The target was a stretch of the energy transducer TonB from a Gemmatimonadota bacterium: MWDQDIEGQTLLRVRVNDVGRVDDVEIMQSSGHPALDTAAVRGARSLRFEPARRNGKRIEVWAQVPVEFSKQAQPGGGDRY
The starting binder was an antibody Fv, heavy chain then light chain: VH: EVQLQQSGTVLARPGASVKMSCEASGYTSTVVEIHWVKQRPGQGLEWIGAIHLYSGVISYIQKFKGKAKLTAVTSTTSVYMELSSLTNEDSAVYYCTLWDLSTGREYWGQGTLVTVSA VL: EIVLTQSPVTLSVTPGDSVSLSCRASRDVNNFFHWFQQTSHESPRLLIKYADERASGIPSRFSGSGSGTDFTLSINSVETEDFGMYFCQQDLGFIATFGGGTKLEIK

In silico complex, binder last:
């Protein structure tokens, strides 16, 4: 039940393939709340990225994605879910 | 390799209950879900509910609340579904499926046939 | 509960034809939307996940498109093993639903 006043951060790393799709997700650091971690993983599967490039060619990379659970907006790039 | 082995065919009387199992093996991810799906002969698929093995959360579609009960044994890879107060409408094949949320891969068990007759 | 409406109910084609199957959701499901195939009385299999991503081992003649409420499964040059049932599914949140299915049959 994650729609309460529970706050926390799940740190994910996601593998982004050469067409910008997520094809693997790992929990790097749990929020301490498995239900929030599950919501973070489910959300990460749906993300779309611009493919990374090396010398003009699209490549597969791992990216870190912090997912914060808060009712307040936060400065910076963590509050996207 | 991921495998889902379901328990065998059940013949039951109206009003009885049945408990069927789904044993999942070969997955390595932490965040996995086991879903249950009903299919009556010659008909489409109905989603029943899911158990989220990482969080322990269980969800049901409204039609199956009170009809189906999902459980998991905390020390094993087995998930169970119990159907109560059986009627002829419960005669169907019941599938379990596994979603590995890390890889996005999805797997189906072979199904359990339940036949309810007087 | 999110209702998925598939059309047509039945689609009769000759092998080699290209076809599109439609599924409309009663609410915006973003890309939490999947297609399944069942070509025998055996278990279904996943064809397309997250609207447009082919599942592992699925031939390139299958493709998916759409987002939100309107989704399409396309089969380029239908082969004889493709005849059977096709189901759409949404899984936005922790409760999923299936569409009623489209039967792809030989003309």
């Amino acid at each position: 039940m994650w729609d309460q006043d529970i706050e926390g951060q799940t740190l994910l790393r996601v593998r982004v393939n050469d067409v910008g799709r997520v094809d693997d997700v790992e929990i790097m650091q749990s929020s301490g709340h498995p239900a929030l971690d599950t919501a973070a993983v489910r959300g990460a599967r749906s993300l779309r990225f611009e493919p990374a490039r090396r010398n003009g060619k699209r490549i597969e990379v791992w990216a870190q994605v912090p997912v914060e659970f808060s009712k307040q907006a936060q400065p910076g790039g963590g509050d996207r879910y | 390799e991921v495998q889902l082995q379901q328990s065998g065919t059940v013949l039951a009387r109206p009003g009885a209950s049945v408990k069927m199992s789904c044993e999942a093996s070969g997955y390595t991810s932490t965040v996995v879900e086991i879903h249950w799906v009903k299919q009556r002969p010659g008909q489409g698929l109905e989603w029943i509910g899911a158990i989220h093995l990482y969080s322990g959360v269980i969800s049901y579609i409204q039609k199956f609340k009170g009809k189906a009960k999902l459980t998991a044994v905390t020390s094993t890879t087995s998930v169970y579904m119990e159907l109560s107060s059986l009627t002829n409408e419960d005669s169907a094949v019941y599938y379990c499926t596994l979603w590995d949320l890390s890889t996005g891969r999805e797997y189906w068990g072979q199904g359990t046939l339940v036949t309810v007759s007087a | 509960e999110i209702v998925l409406t598939q059309s047509p109910v039945t689609l009769s084609v000759t092998p080699g034809d290209s076809v599109s199957l439609s599924c409309r959701a009663s609410r915006d499901v973003n890309n939490f939307f999947h297609w399944f195939q069942q070509t025998s009385h055996e278990s279904p299999r996943l064809l397309i996940k997250y609207a447009d991503e082919r599942a592992s081992g699925i031939p390139s003649r299958f493709s998916g498109s759409g987002s939100g409420t309107d989704f399409t499964l396309s089969i380029n040059s239908v082969e004889t093993e493709d005849f059977g049932m096709y189901f759409c599914q949404q899984d936005l949140g922790f409760i999923a639903t299936f569409g009623g299915g489209t039967k792809l049959e030989i003309k």

TonB proteins pass energy from the inner membrane to transporters in the outer membrane. Residues are numbered sequentially along each chain shown, so the numbers do not follow a standard antibody scheme.

The site combined a strand (Asp23 to Ile27), two helical stretches (Pro34 to Thr38, and Val41 to Ser46) and loop residues Arg21, Val22 and Arg48. Four arginines, at 21, 42, 45 and 48, made it strongly positive, while Ile27, Pro34, Ala35 and Val41 offered greasy surface. In the starting model, heavy Glu33 formed a salt bridge with target Arg42, and light Asp52 did the same with target Arg21 and Arg48. Heavy Tyr54 lay against the greasy patch, and the third heavy loop ran beside the strand at Val25. The calls on binding rest on interfaces in predicted structures; structures and outcomes alike were computed, not measured.

The first candidate carried three swaps: heavy L101Q, heavy S102Y and light K49Y. Heavy Leu101 had rested on target Arg42. Heavy Ser102, in the same loop, had hydrogen-bonded to the backbone of target Val25 through both its side chain and its own backbone, and its backbone had also reached Arg45. Light Lys49, a framework residue, had sat near Arg45, positive beside positive. The candidate was expected to reduce affinity by a large margin, so the starting design remained the running best. The model gave no trustworthy placement for the new side chains. Tyrosine's bulk in place of a small serine may have been part of the trouble, but the three swaps cannot be separated.

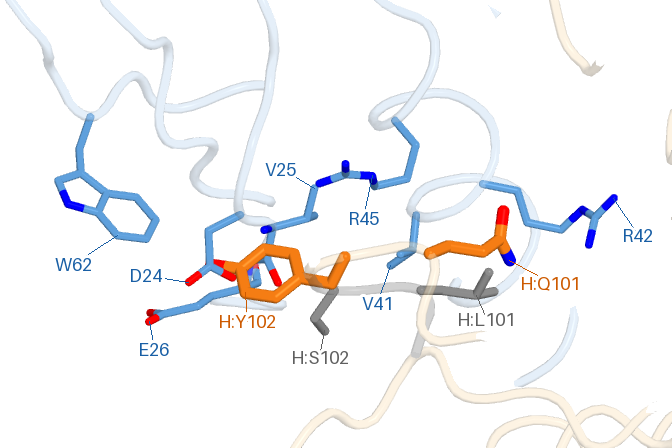
Heavy L101Q and S102Y laid onto the earlier design's pose, with old side chains gray, new ones orange and target residues, including Val25, Arg42 and Arg45, blue. Dashes in these pictures mark polar contacts in a single prediction; the text goes by what most predictions agree on, which may be fewer bonds.

The next candidate paired heavy Y54W with heavy L101F. Tyr54, in the second heavy loop, had packed against target Ile27, Pro34 and Asp37 and hydrogen-bonded to Asp37; Leu101 still covered Arg42. This pair ranked far lower than the running best, which stayed unchanged. Neither new side chain was placed reliably. Tryptophan keeps an aromatic surface but is larger and lacks tyrosine's hydroxyl, which may have cost the link to Asp37.

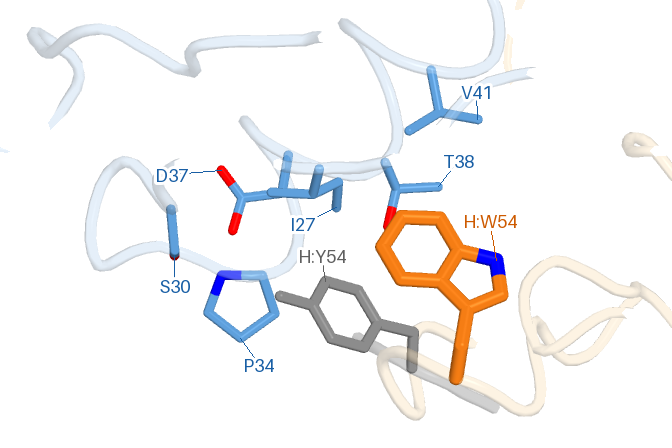
Heavy Y54W beside target Ile27, Pro34, Asp37 and Thr38.

Position 54 changed again in a candidate with heavy Y54I and light F94W. The tyrosine's contacts were those just described, and light Phe94, in the third light loop, had packed on target Arg42. Predicted affinity decreased, and the running best was kept. The new contacts could not be read with confidence. Isoleucine is greasy but, like tryptophan, has no hydroxyl, so losing the polar half of tyrosine's role is a plausible cause; the light-chain swap may have contributed.

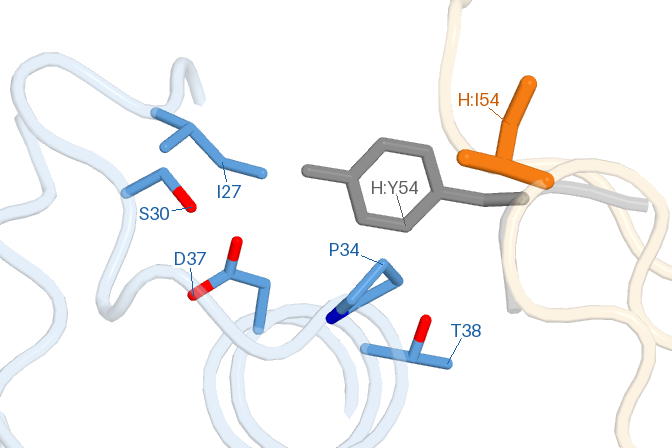
Heavy Y54I beside target Ile27, Pro34, Asp37 and Thr38.

Heavy G104D came alone. Gly104, in the third heavy loop, had made only slight contact with target Arg45, and the swap placed an acid near that positive charge. Even so, it was predicted to be very harmful, and the running best did not move. With no dependable pose, the contacts do not explain the result. One possibility is that the loop had little room for any side chain where glycine had none.

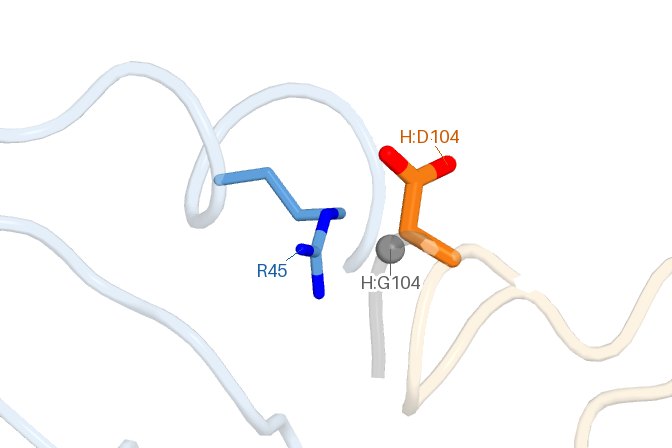
Heavy G104D near target Arg45.

Another candidate joined heavy V31L to heavy S102N. Val31, in the first heavy loop, had packed on target Thr38, and Ser102 had its hydrogen bonds to Val25 and Arg45. The pair outperformed the running best in silico and replaced it. Leu31 now lay against Ile27 and Val41, while Asn102 reproduced every hydrogen bond of the serine. Asparagine is still small and polar, which probably let it keep that role, though the gain belongs to the pair.

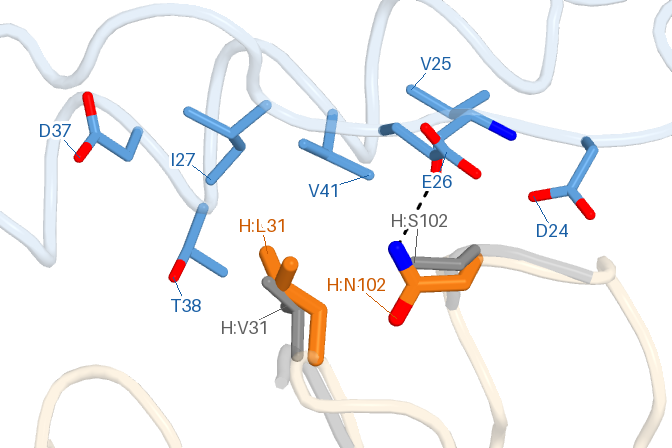
Heavy V31L and S102N beside target Val25, Ile27, Thr38 and Val41.

From this new base, a candidate combined heavy T103K, light N31Q and light F32I. Thr103 had bonded to target Arg45 through its backbone. Light Asn31 had hydrogen-bonded to the backbone of Ser46, and light Phe32 had packed on Gly43, Ser46 and Tyr81. The trio ranked lower, and the running best stood. Lys103 gained a salt bridge with target Asp24 and kept the backbone bond, but Gln31 made only a glancing contact with Ser46, and Ile32 shifted to Arg42. Heavy Ser55, light Tyr50 and light Glu53 also each lost a contact. The new salt bridge may not have repaid those losses.

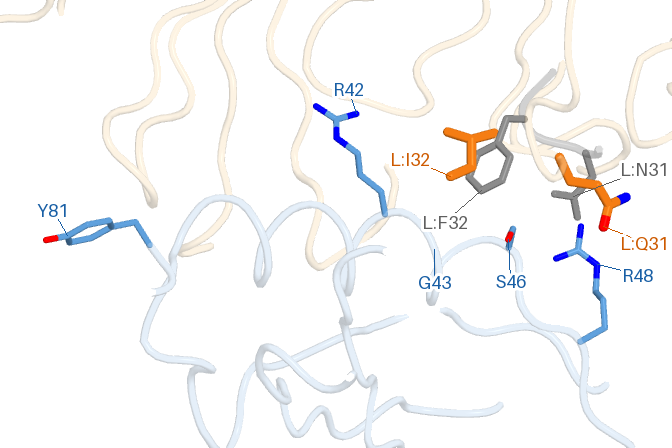
Light N31Q and F32I beside target Arg42, Gly43, Ser46, Arg48 and Tyr81.

Light Y50Q was tried by itself. Tyr50, in the second light loop, had packed on target Arg45 and Ser46, with a backbone hydrogen bond to Arg48. The swap was predicted to be harmless, leaving affinity about level, and it was not carried forward. Gln50 kept the backbone bond and lost the packing. Its neutral, polar side chain was apparently acceptable beside the arginines.

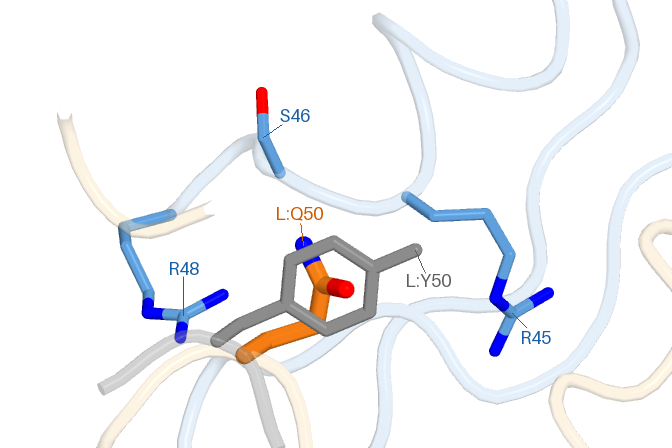
Light Y50Q beside target Arg45, Ser46 and Arg48.

Heavy H52D was also a lone swap. His52, in the second heavy loop, had only grazed target Thr38 and Arg42. Predicted affinity increased by a large margin, and this candidate became the running best. Asp52 packed on Thr38 and hydrogen-bonded to it, where the histidine had made no firm contact. That new polar contact is the likeliest reason, and here no other swap shares the credit.

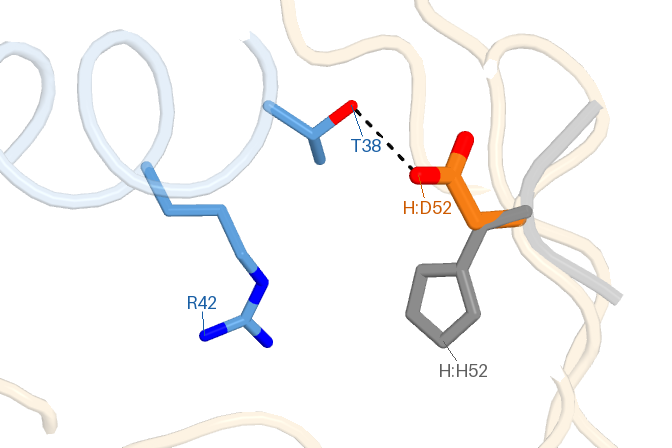
Heavy H52D beside target Thr38 and Arg42.

Next came heavy E33W with light N31R. Glu33 had held its salt bridge with target Arg42, and light Asn31 had touched Ser46 and hydrogen-bonded to its backbone. The candidate was expected to reduce affinity severely, and the running best remained. No reliable contacts emerged for either new residue. One swap removed a negative charge and the other added a positive one, a poor match for a site rich in arginine.

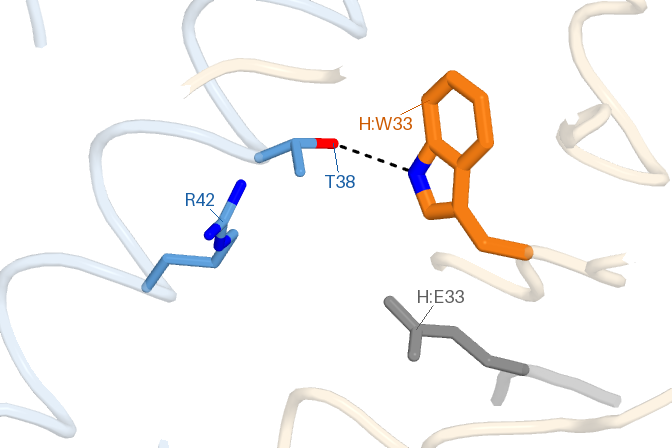
Heavy E33W beside target Thr38 and Arg42.

Three swaps then arrived together: heavy L31V, light F32Q and light E53Q. The first restored the original valine in place of a leucine that had touched Ile27, Thr38 and Val41. Light Phe32 had packed on Ser46, and light Glu53 had packed on Arg21 and Arg48, with a salt bridge to Arg48. The trio ranked higher and became the running best. Val31 kept Thr38 and Val41, Gln32 hydrogen-bonded to the backbone of Arg42, and Gln53 kept only Arg21. Light Asn31 gained a hydrogen bond to Arg48. Glutamine's polar side chain at 32 may have helped, but the trio's gain cannot be divided.

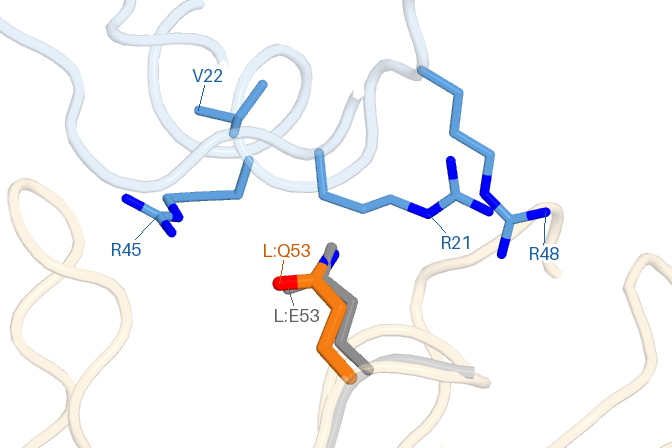
Light E53Q beside target Arg21, Val22, Arg45 and Arg48.

Light Y50K returned to a position already seen, where Tyr50 was packing on target Arg45 and Ser46. It underperformed the running best badly in silico and was dropped. Lys50 did hydrogen-bond to Ser46, as did Gln32, but light Asn31 lost its bonds to Ser46 and Arg48, and heavy Leu101 came away from Arg42. Positive charge beside Arg45 is a likely cause, since neutral glutamine had been tolerated here.

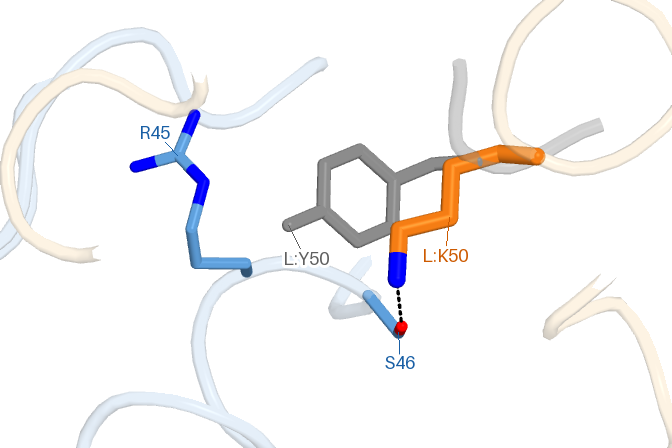
Light Y50K beside target Arg45 and Ser46.

A further candidate carried heavy S55W and light N31Y. Ser55, in the second heavy loop, had packed on target Pro34 and Ala35; Asn31 had bonded to the backbone of Ser46 and to Arg48. Predicted affinity decreased greatly, so the running best held. Trp55 touched more of the target, adding Met1 and Thr38, and Tyr31 packed on Arg48. Yet heavy Val31 and Asp52 both lost their hold on Thr38, perhaps because the bulky tryptophan crowded them.

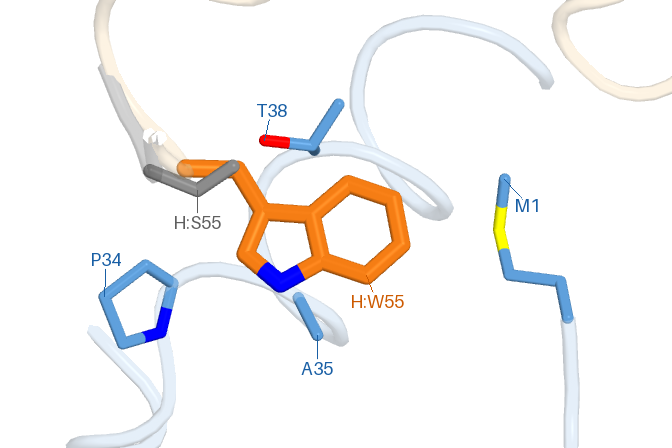
Heavy S55W beside target Met1, Pro34, Ala35 and Thr38.

Heavy V31H, heavy G104S and light Q53D followed as a set. Val31 had packed on Thr38 and Val41, Gly104 had barely met Arg45, and Gln53 had packed on Arg21. The set was predicted to be very harmful, and the running best stayed. His31 added Ile27, Ser104 hydrogen-bonded to Arg45, and Asp53 kept Arg21. Against that, heavy Tyr54 lost its packing on Ile27 and Asp37, and light Asn31 lost Arg48. These changes do not fully account for so large a drop.

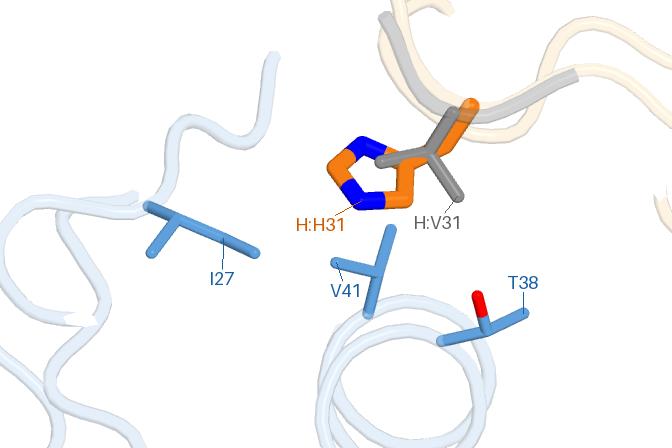
Heavy V31H beside target Ile27, Thr38 and Val41.

Heavy S55Y tested position 55 alone, with serine again on Pro34 and Ala35. It ranked far lower, and the running best was retained. Its contacts could not be modelled with confidence, but tyrosine, like tryptophan, is much larger than serine, so crowding is the simplest inference.

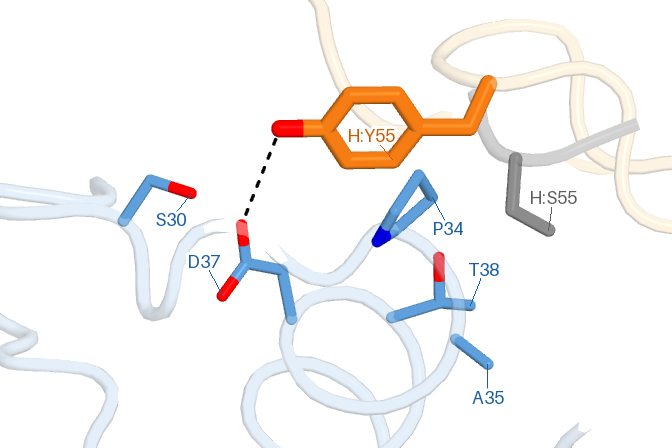
Heavy S55Y beside target Pro34, Ala35, Asp37 and Thr38.

Heavy V31T was joined by heavy N102F. Val31 had its contacts with Thr38 and Val41, and Asn102 its hydrogen bonds to Val25 and Arg45. The pair was expected to reduce affinity, and the running best was unchanged. Phe102 kept its backbone bonds and packed on Val25, Glu26, Ile27 and Val41, but the side-chain bond to Val25 was gone. Thr31 made only light contact, and Tyr54 and Leu101 each lost a contact. A large, nonpolar ring was probably a poor substitute for a small polar side chain at 102.

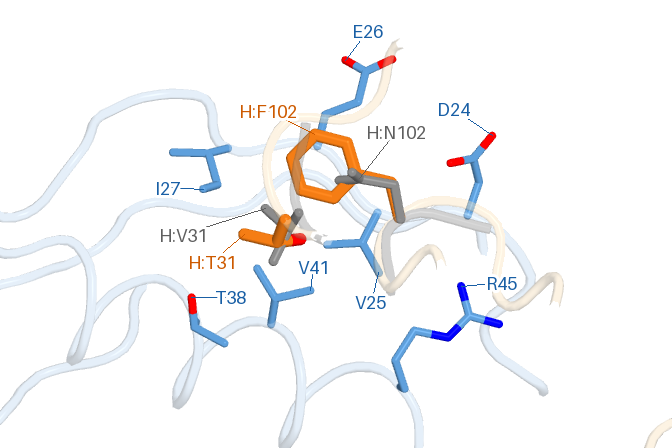
Heavy V31T and N102F beside target Val25, Ile27, Thr38, Val41 and Arg45.

The overall best was therefore the candidate that introduced light F32Q and E53Q and restored heavy Val31, on top of heavy S102N and H52D. It was predicted to bind far better than the start: VH: EVQLQQSGTVLARPGASVKMSCEASGYTSTVVEIHWVKQRPGQGLEWIGAIDLYSGVISYIQKFKGKAKLTAVTSTTSVYMELSSLTNEDSAVYYCTLWDLNTGREYWGQGTLVTVSA VL: EIVLTQSPVTLSVTPGDSVSLSCRASRDVNNQFHWFQQTSHESPRLLIKYADQRASGIPSRFSGSGSGTDFTLSINSVETEDFGMYFCQQDLGFIATFGGGTKLEIK

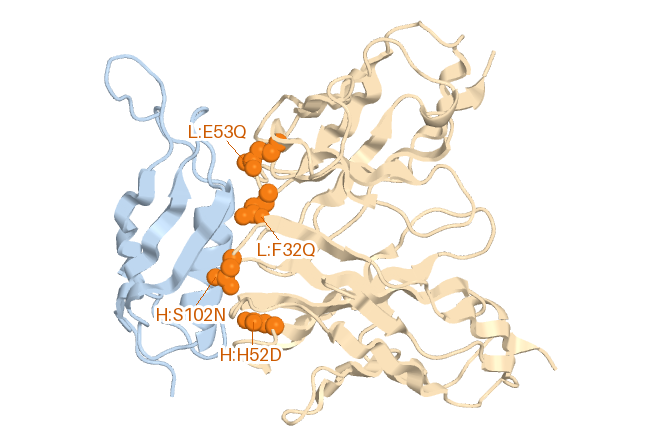
The whole final complex, target pale blue and binder pale orange, with the side chains that differ from the start as orange spheres.

Against this target, the predictions favored acids facing the arginines and small polar residues along the strand. Heavy Glu33 and light Asp52 and Asp91 supplied negative charge; only Glu33 was varied, and its loss coincided with a large drop shared with light N31R. Heavy Asp52, gripping Thr38, was the clearest single gain. Heavy 102 favored serine or, better in its pairing, asparagine, while both aromatic swaps there sat in losing sets. Heavy 54 favored tyrosine, which could pack and hydrogen-bond at once, though each replacement came with another swap.

Heavy 55 called for a small side chain, and heavy 104 for glycine, most clearly against aspartate. Heavy 31 accepted valine or leucine. On the light chain, position 50 tolerated tyrosine or glutamine but not lysine, and Asn31 was best left alone, although its three replacements were never isolated. Glutamine at 32 and 53 belonged to a winning trio, so their separate worth stayed open. Above all, the predictions warned against adding positive charge beside the arginines, and against bulk where a small residue already fitted, even when it brought more contacts.